The target is a winged helix-turn-helix transcriptional regulator from Lacticaseibacillus.

Target sequence: MAYSSAQQEALKEFKQDIGHLNALSNTNRQRLIMMLGAAKNNSGVKVSDLADAIGLSQPATSHHLKRLKDIGMVASRHEGNMIYYYLTLDDTIARLERLASALRRQTEEYETGESQDS

Starting binder: SKKKKKKKKYKKLKKSAKKNLKEYKKYLKKAKKLAKDEGESEEKIKQLEKIIKAAEKALKSDNPGEIIIANYAAATARFIFLNVVLPEILARNQ

Predicted structure:
């Protein structure tokens, strides 16, 4: 294994985002993210409304939302007996910026073209 | 206002993502030339090009959720390119 410093950094940043990638690999979780992004108010969307819109039970919908919450892509708030979900973008944007920066540095390393073997 | 600040942050994310995709497309073009007559590598590059096209289309959206999904798809494709596809092509051309 002959990883350069840039390759090691890119691998590290990609590994830190594997949870986000796994969460986004599911069509229903993608639909939930898109629905929350389309919501006009920032106070969130009820779980029952999300479930109705994607055609799943409330328990199944809640399980998907919990996975998104665990990785920090959505947050929840309680109002009485109701649970509302909303997007949380700041941390996700920062993670994407770090990953993109690491991949750019790895690309630059390829541009210098230095080989370990002659 | 709060609305205006969120809209500005959103625009910055789109601009950054578009710039990154433009750079990535340049490297895929170079890799495609190196993979000439290598069917397996050419097919992998075609798959990566499809992901880029889908990400570019999604970045025209005003939906923050769609933009984030597109960014992660593009980043994944770039990671696979840099760490799997490109090394294979370079090893063949040594």
């Amino acid at each position: 294994m002959a990883y350069s410093s840039a390759q090691q950094e890119a691998l590290k940043e990609f590994k830190q985002d594997i949870g986000h990638l796994n969460a986004l690999s599911n069509t229903n979780r993608q639909r939930l993210i898109m629905m929350l992004g389309a919501a006009k108010n920032n106070s969130g969307v009820k779980v029952s409304d999300l479930a109705d819109a994607i055609g799943l039970s409330q328990p199944a919908t809640s399980h998907h939302l919990k996975r998104l919450k665990d990785i920090g892509m959505v947050a929840s708030r309680h109002e009485g007996n109701m649970i509302y979900y909303y997007l949380t973008l700041d941390d996700t944007i920062a993670r994407l910026e770090r990953l993109a920066s690491a991949l750019r540095r790895q690309t630059e390393e390829y541009e210098t073209g230095e080989s370990q073997d002659s | 206002s709060k609305k205006k600040k969120k809209k500005k942050k959103y625009k910055k994310l789109k601009k950054s993502a578009k710039k990154n995709l433009k750079e990535y497309k340049k490297y895929l073009k170079k890799a495609k030339k190196l993979a000439k007559d290598e069917g397996e590598s050419e097919e992998k590059i075609k798959q990566l090009e499809k992901i880029i096209k889908a990400a570019e289309k999604a970045l025209k959206s005003d939906n923050p959720g769609e933009i984030i999904i597109a960014n992660y798809a593009a980043a994944t494709a770039r990671f696979i390119f840099l760490n799997v596809v490109l090394p294979e092509i370079l090893a063949r051309n040594q």

Every effect on binding described here, like every structure, was computed rather than measured.

The first variant changed the starting binder by I68N, at a third-helix isoleucine that packed against the target's Leu89 and Thr92. It was a far poorer predicted binder, with no reliable bound pose. A polar amide probably could not replace a hydrocarbon side chain on this largely nonpolar patch. The starting design remained the baseline, the best design so far.

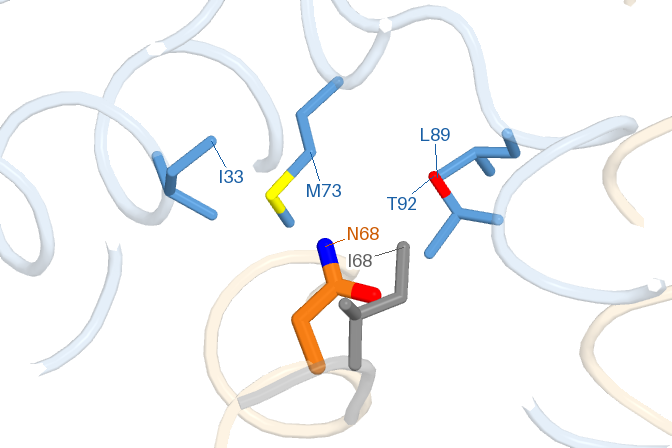
I68N, overlaid on the earlier pose near target Leu89 and Thr92, with the old side chain gray, the new one orange and target residues blue. The close-ups each come from a single predicted structure, whose polar contacts are dashed; the discussion ignores those that don't recur across predictions.

F79V replaced a phenylalanine further along that helix, which touched the target's Leu11, Phe14 and Leu103. The change was computed to be favorable and entered the baseline. Valine kept only Phe14 and Leu103, but the binder gained hydrogen bonds from Tyr72 to target Asp17 and from Asn83 to target Gln7. A smaller side chain may have let the helix settle more comfortably.

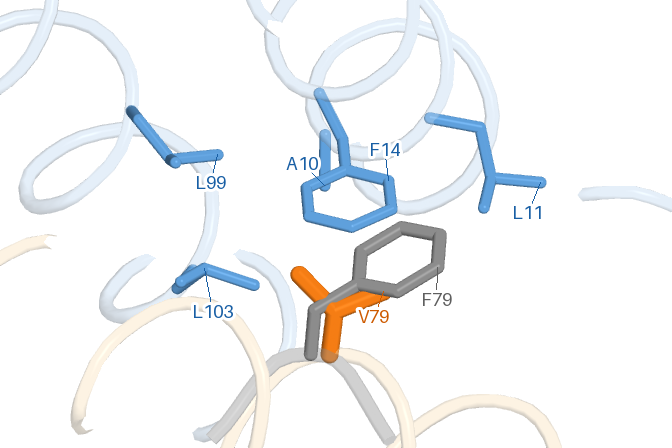
F79V beside target Leu11, Phe14 and Leu103.

V79M then exchanged that valine, with its contacts to target Phe14 and Leu103, for methionine. The result was a poorer predicted binder, and valine stayed. Methionine additionally reached the target's Ala10 and Leu11, so touching more residues did not help. Valine's advantage over both larger side chains suggested that this site prefers a compact one.

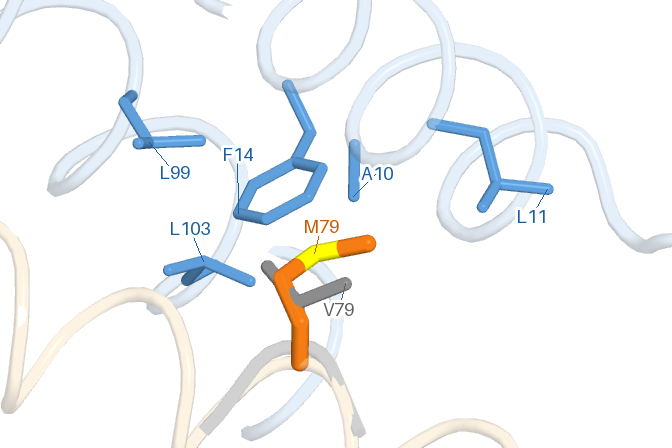
V79M among target Ala10, Leu11, Phe14 and Leu103.

I69E altered a third-helix isoleucine lying against the target's Leu24, Gln30 and Met34. This was computed to be strongly unfavorable, and no dependable complex emerged. Burying a carboxylate beside leucine and methionine would cost it its water without supplying a countercharge, a likely reason for the loss.

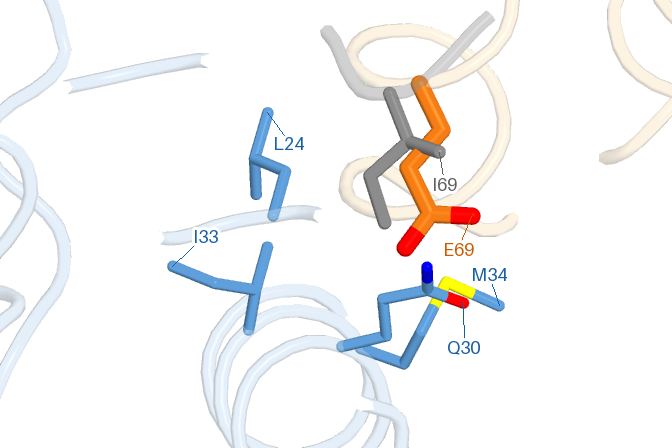
I69E, overlaid on the earlier pose near target Leu24, Gln30 and Met34.

Y72R replaced a third-helix tyrosine that hydrogen-bonded to target Asp17 and also packed against His20, Leu21, Leu24, Thr92 and Leu96. The variant was a much poorer predicted binder and could not be placed with confidence. Although arginine could in principle pair with aspartate, it probably could not stand in for an aromatic ring among three leucines.

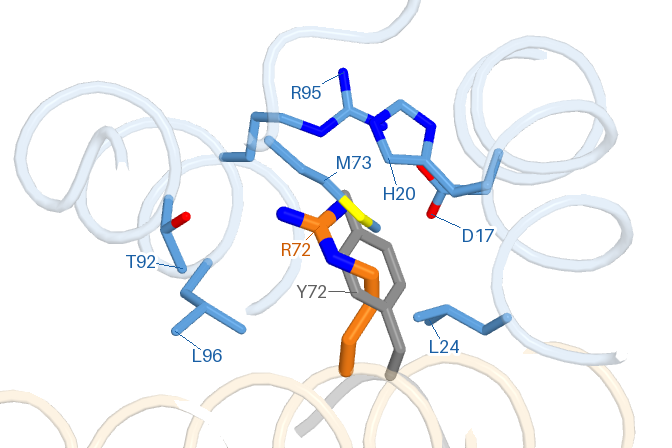
Y72R with target Asp17, His20, Leu24, Thr92 and Leu96.

In the binder's first helix, Y27H changed a tyrosine that rested on target Thr107 and Glu111 and hydrogen-bonded to the latter. A better predicted binder resulted and became the baseline. Histidine packed on Thr107 and Tyr110 without that hydrogen bond, while binder Ile69 regained a contact with target Ile33. The smaller ring perhaps fitted this stretch of target helix better.

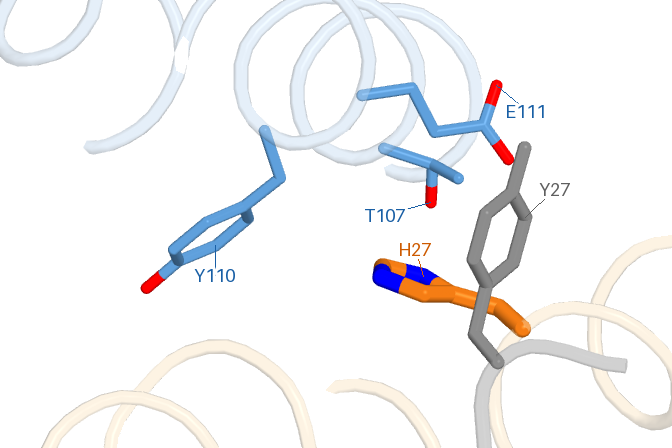
Y27H beside target Thr107, Tyr110 and Glu111.

N20Q+N83Q lengthened two binder amides. Asn20, in the first helix, hydrogen-bonded to target Arg104, while Asn83, in the third, bonded to target Gln7 and Gln106 and touched Leu11. Together the changes were computed to be very unfavorable. Gln83 kept its partners, but Gln20 left Arg104 for Ala100, and binder Arg78 lost its hydrogen bond to target Thr107. Losing those bonds may have mattered, though neither change was tested alone.

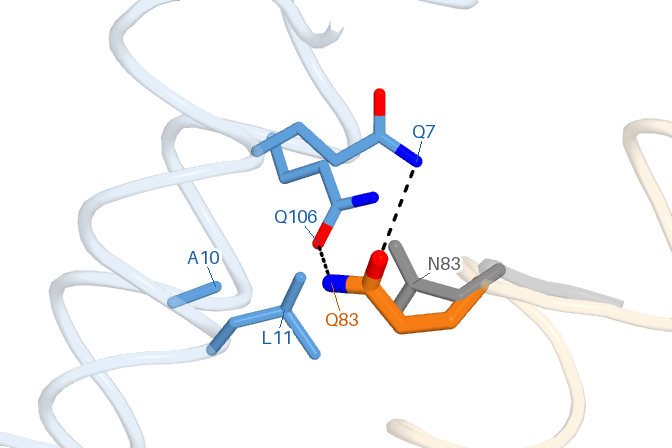
N83Q near target Gln7, Leu11 and Gln106.

N20I+G65D replaced the same Arg104 partner along with a third-helix glycine that only grazed the target's Ile33, Gly37 and Leu87. This variant was a far poorer predicted binder, lacking a credible pose. Isoleucine cannot hydrogen-bond through its side chain, and aspartate may have crowded a close approach that glycine allowed. Either could have been responsible.

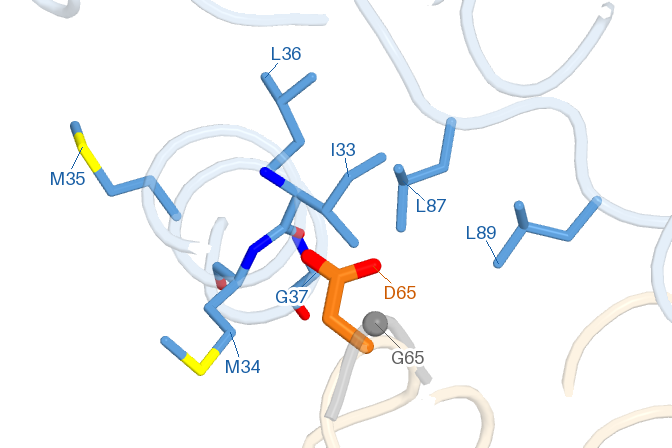
G65D, overlaid on the earlier pose near target Ile33, Gly37 and Leu87.

I89V shortened an isoleucine late in the third helix that had no consistent contact with the target. The change was computed to be unfavorable. Valine made no steady contact either, yet binder Lys9 lost touch with target Ile93, and binder His27 with target Tyr110. Direct contacts at position 89 did not explain the result.

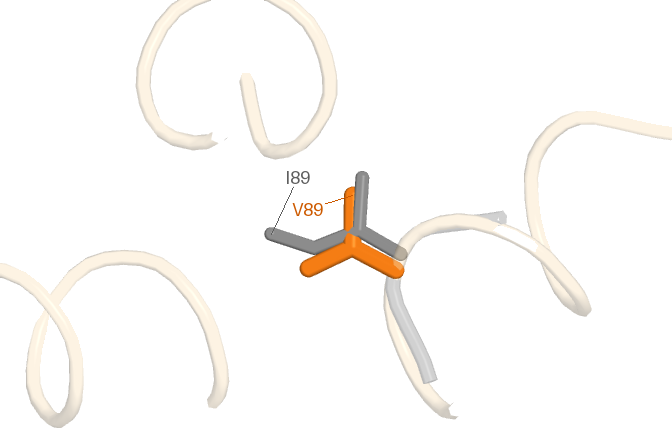
I89V, with no target residue close enough to draw.

L13E put a charge in place of a first-helix leucine that packed on target Ile93. It gave a much poorer predicted binder. Glutamate scarcely reached Ile93, and neighboring Lys9 and Tyr10 lost their contacts with target Ile93 and Leu89, respectively. Leucine probably helped hold this part of the helix against a hydrophobic surface.

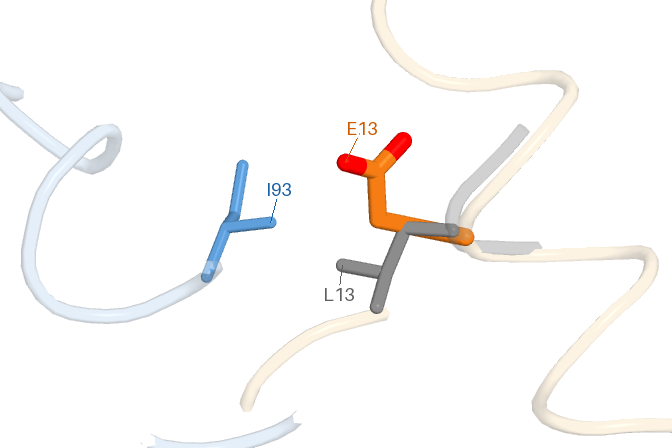
L13E beside target Ile93.

N63M changed the loop residue just before the third helix, which hydrogen-bonded to the backbone of target Met34 and touched Gly37. The computed effect was strongly unfavorable, and the binding pose became uncertain. Methionine has no amide with which to make that bond, which may have anchored the loop.

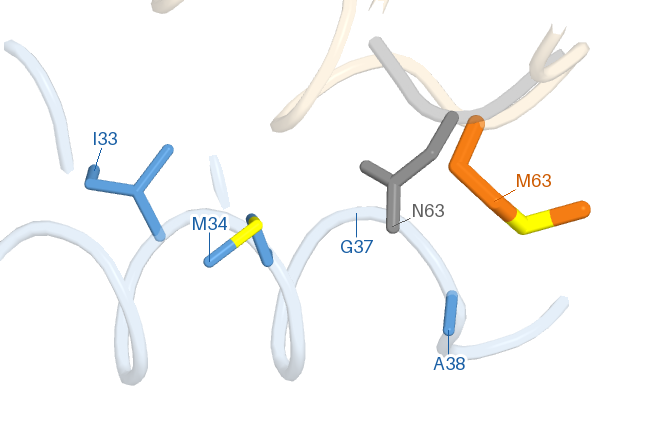
N63M near target Met34 and Gly37.

P64F+I69N+R78W+V79F altered the third helix at several points. Pro64 had touched target Gly37, Ile69 had touched Gln30, Ile33 and Met34, Arg78 had touched Leu103, and Val79 had touched Phe14 and Leu103. The combination was a far poorer predicted binder, with no trustworthy pose. It restored the less favored phenylalanine at 79, added bulk elsewhere and made position 69 polar, so no single cause could be assigned.

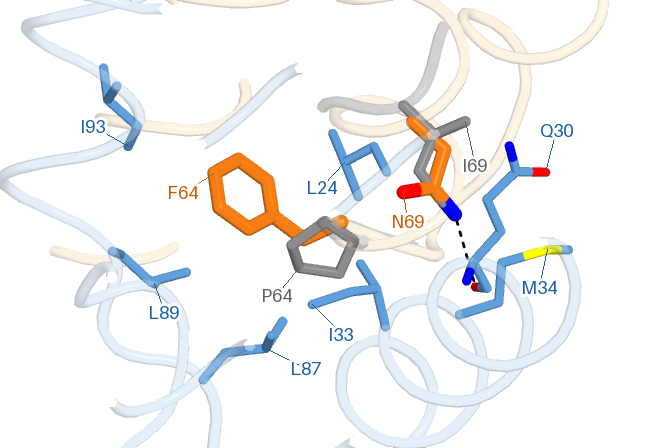
I69N and P64F, with target residues including Leu24, Gln30, Ile33 and Met34.

N20D+K57E changed the asparagine bonded to target Arg104 and a second-helix lysine with no steady target contact. The pair was computed to be favorable and was carried forward. Asp20 packed against Arg104 and formed a salt bridge with it, while binder Glu23 lost its own bridge to that arginine. Binder His27 also gained a hydrogen bond to target Glu111. The new charge pair was a plausible reason, although Glu57, still without steady contacts, may have contributed.

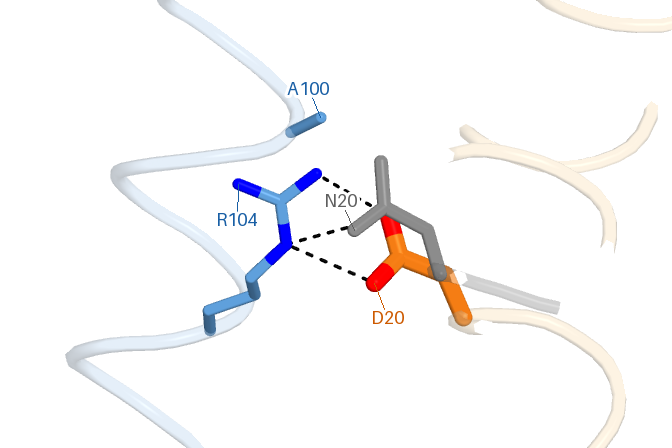
N20D near target Ala100 and Arg104.

R78I replaced the third-helix arginine that lay on target Leu103. This made a much poorer predicted binder. Isoleucine still touched Leu103, but binder Tyr10 lost target Leu89 and Ile93, and binder Leu13 lost Leu96, despite new contacts at positions 20 and 27. The short, branched side chain may have shifted how the helices sat, but local contacts offered no clear explanation.

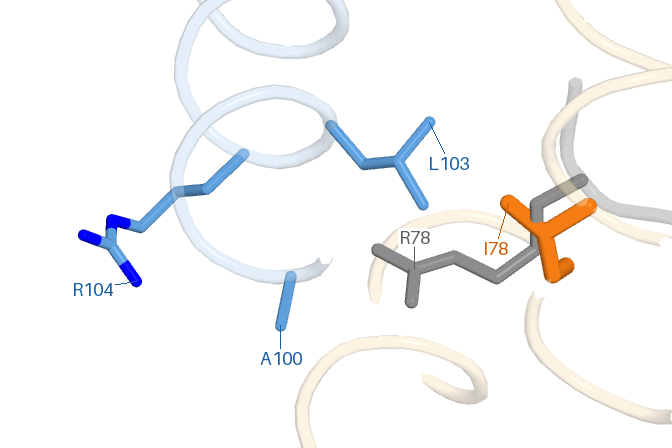
R78I near target Ala100, Leu103 and Arg104.

Y10L+Y24L+I51T+A54E changed two residues in each of the first two helices. Only Tyr10 had steady target contacts, with Leu89 and Ile93. The variant was a better predicted binder and took over as the baseline. Leu10 kept only Ile93, and the other three still made no steady contacts. Binder Arg78 gained a hydrogen bond to the backbone of target Ala100, though it also came close to the like-charged Arg104. A small repositioning may have helped, but no individual change could be credited.

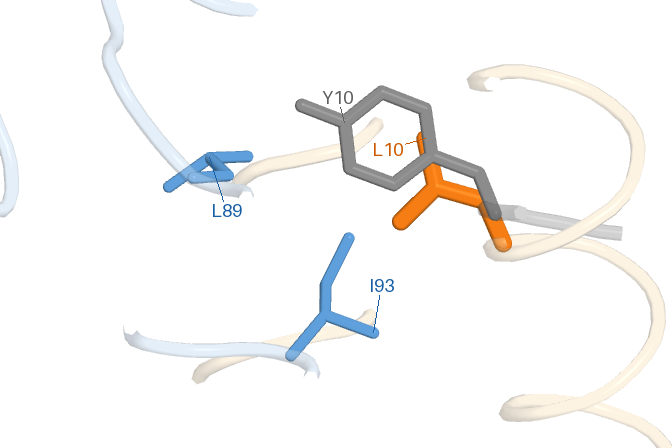
Y10L beside target Leu89 and Ile93.

D20E+N63A altered the aspartate paired with target Arg104 and the loop asparagine bonded to the backbone of target Met34. These changes were computed to be very unfavorable. Glu20 kept the salt bridge but not the packing, and Ala63 had no steady contact. Binder Ile68 also lost target Leu89. As with N63M, the missing backbone bond was a likely contributor, though the longer acid could have shared the blame.

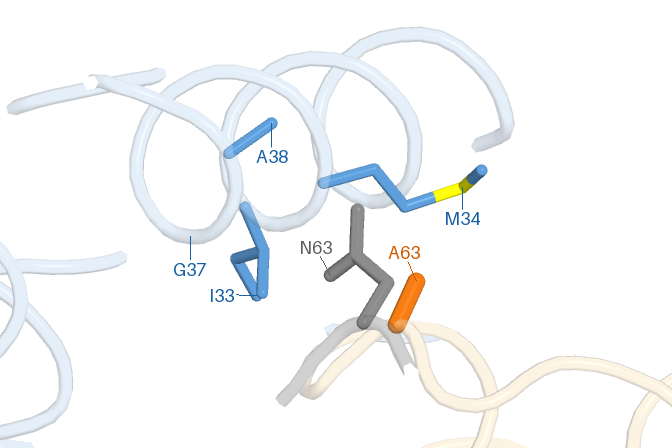
N63A near target Met34 and Gly37.

T76G removed a third-helix side chain that packed against target Phe14. The variant was a poorer predicted binder and was not kept. Glycine made no steady contact, and binder Tyr72 lost its hydrogen bond to target Asp17. Glycine probably left a gap and may also have loosened the helix.

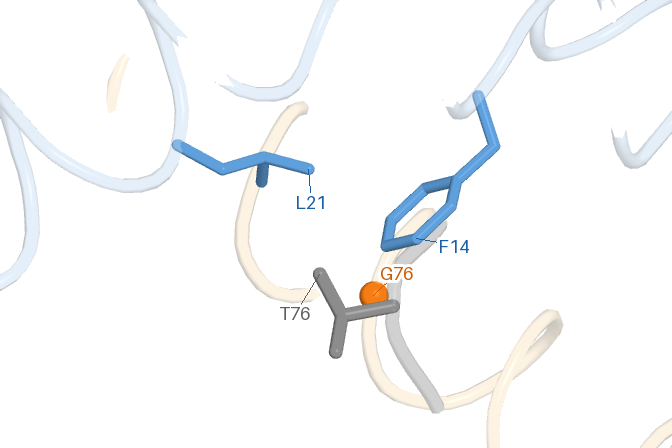
T76G near target Phe14 and Leu21.

The best design overall combined F79V, Y27H, N20D+K57E and Y10L+Y24L+I51T+A54E. It was a far better predicted binder than the start, with a confidently modelled interface.

Final binder: SKKKKKKKKLKKLKKSAKKDLKELKKHLKKAKKLAKDEGESEEKIKQLEKTIKEAEEALKSDNPGEIIIANYAAATARVIFLNVVLPEILARNQ

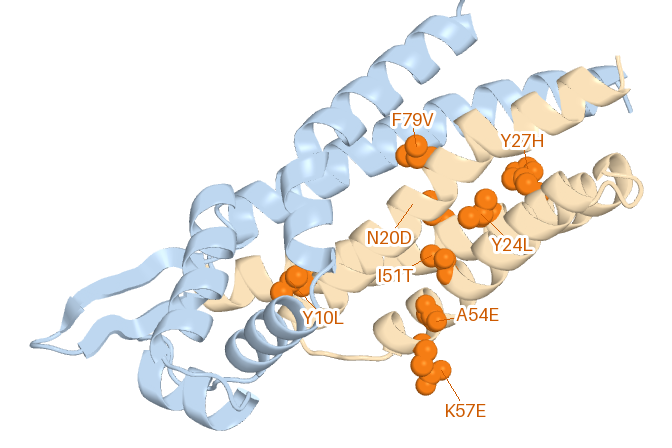
The final complex, with the target pale blue, the binder pale orange and side chains that differ from the start shown as orange spheres.

Against this target, the predictions favor a largely nonpolar face on the binder's third helix: hydrophobic side chains like isoleucine at 68 and 69, tyrosine at 72 reaching target Asp17 and the surrounding leucines, and compact threonine and valine at 76 and 79 against target Phe14. Polar contacts flank that face, with Asn63 bonding to the backbone of target Met34 and Asn83 to target Gln7 and Gln106. Arginine is preferred to isoleucine at 78.

On the first helix, the predictions favor leucine at 13 against target Ile93, histidine at 27 beside target Tyr110 and Glu111, and probably aspartate at 20 opposite target Arg104, although that position was never changed alone. They argue against charged or amide side chains at binder positions 13, 68, 69 and 72 where these were tried, extra bulk at 79, glycine at 76, shortening Ile89, and removing the amide at 63.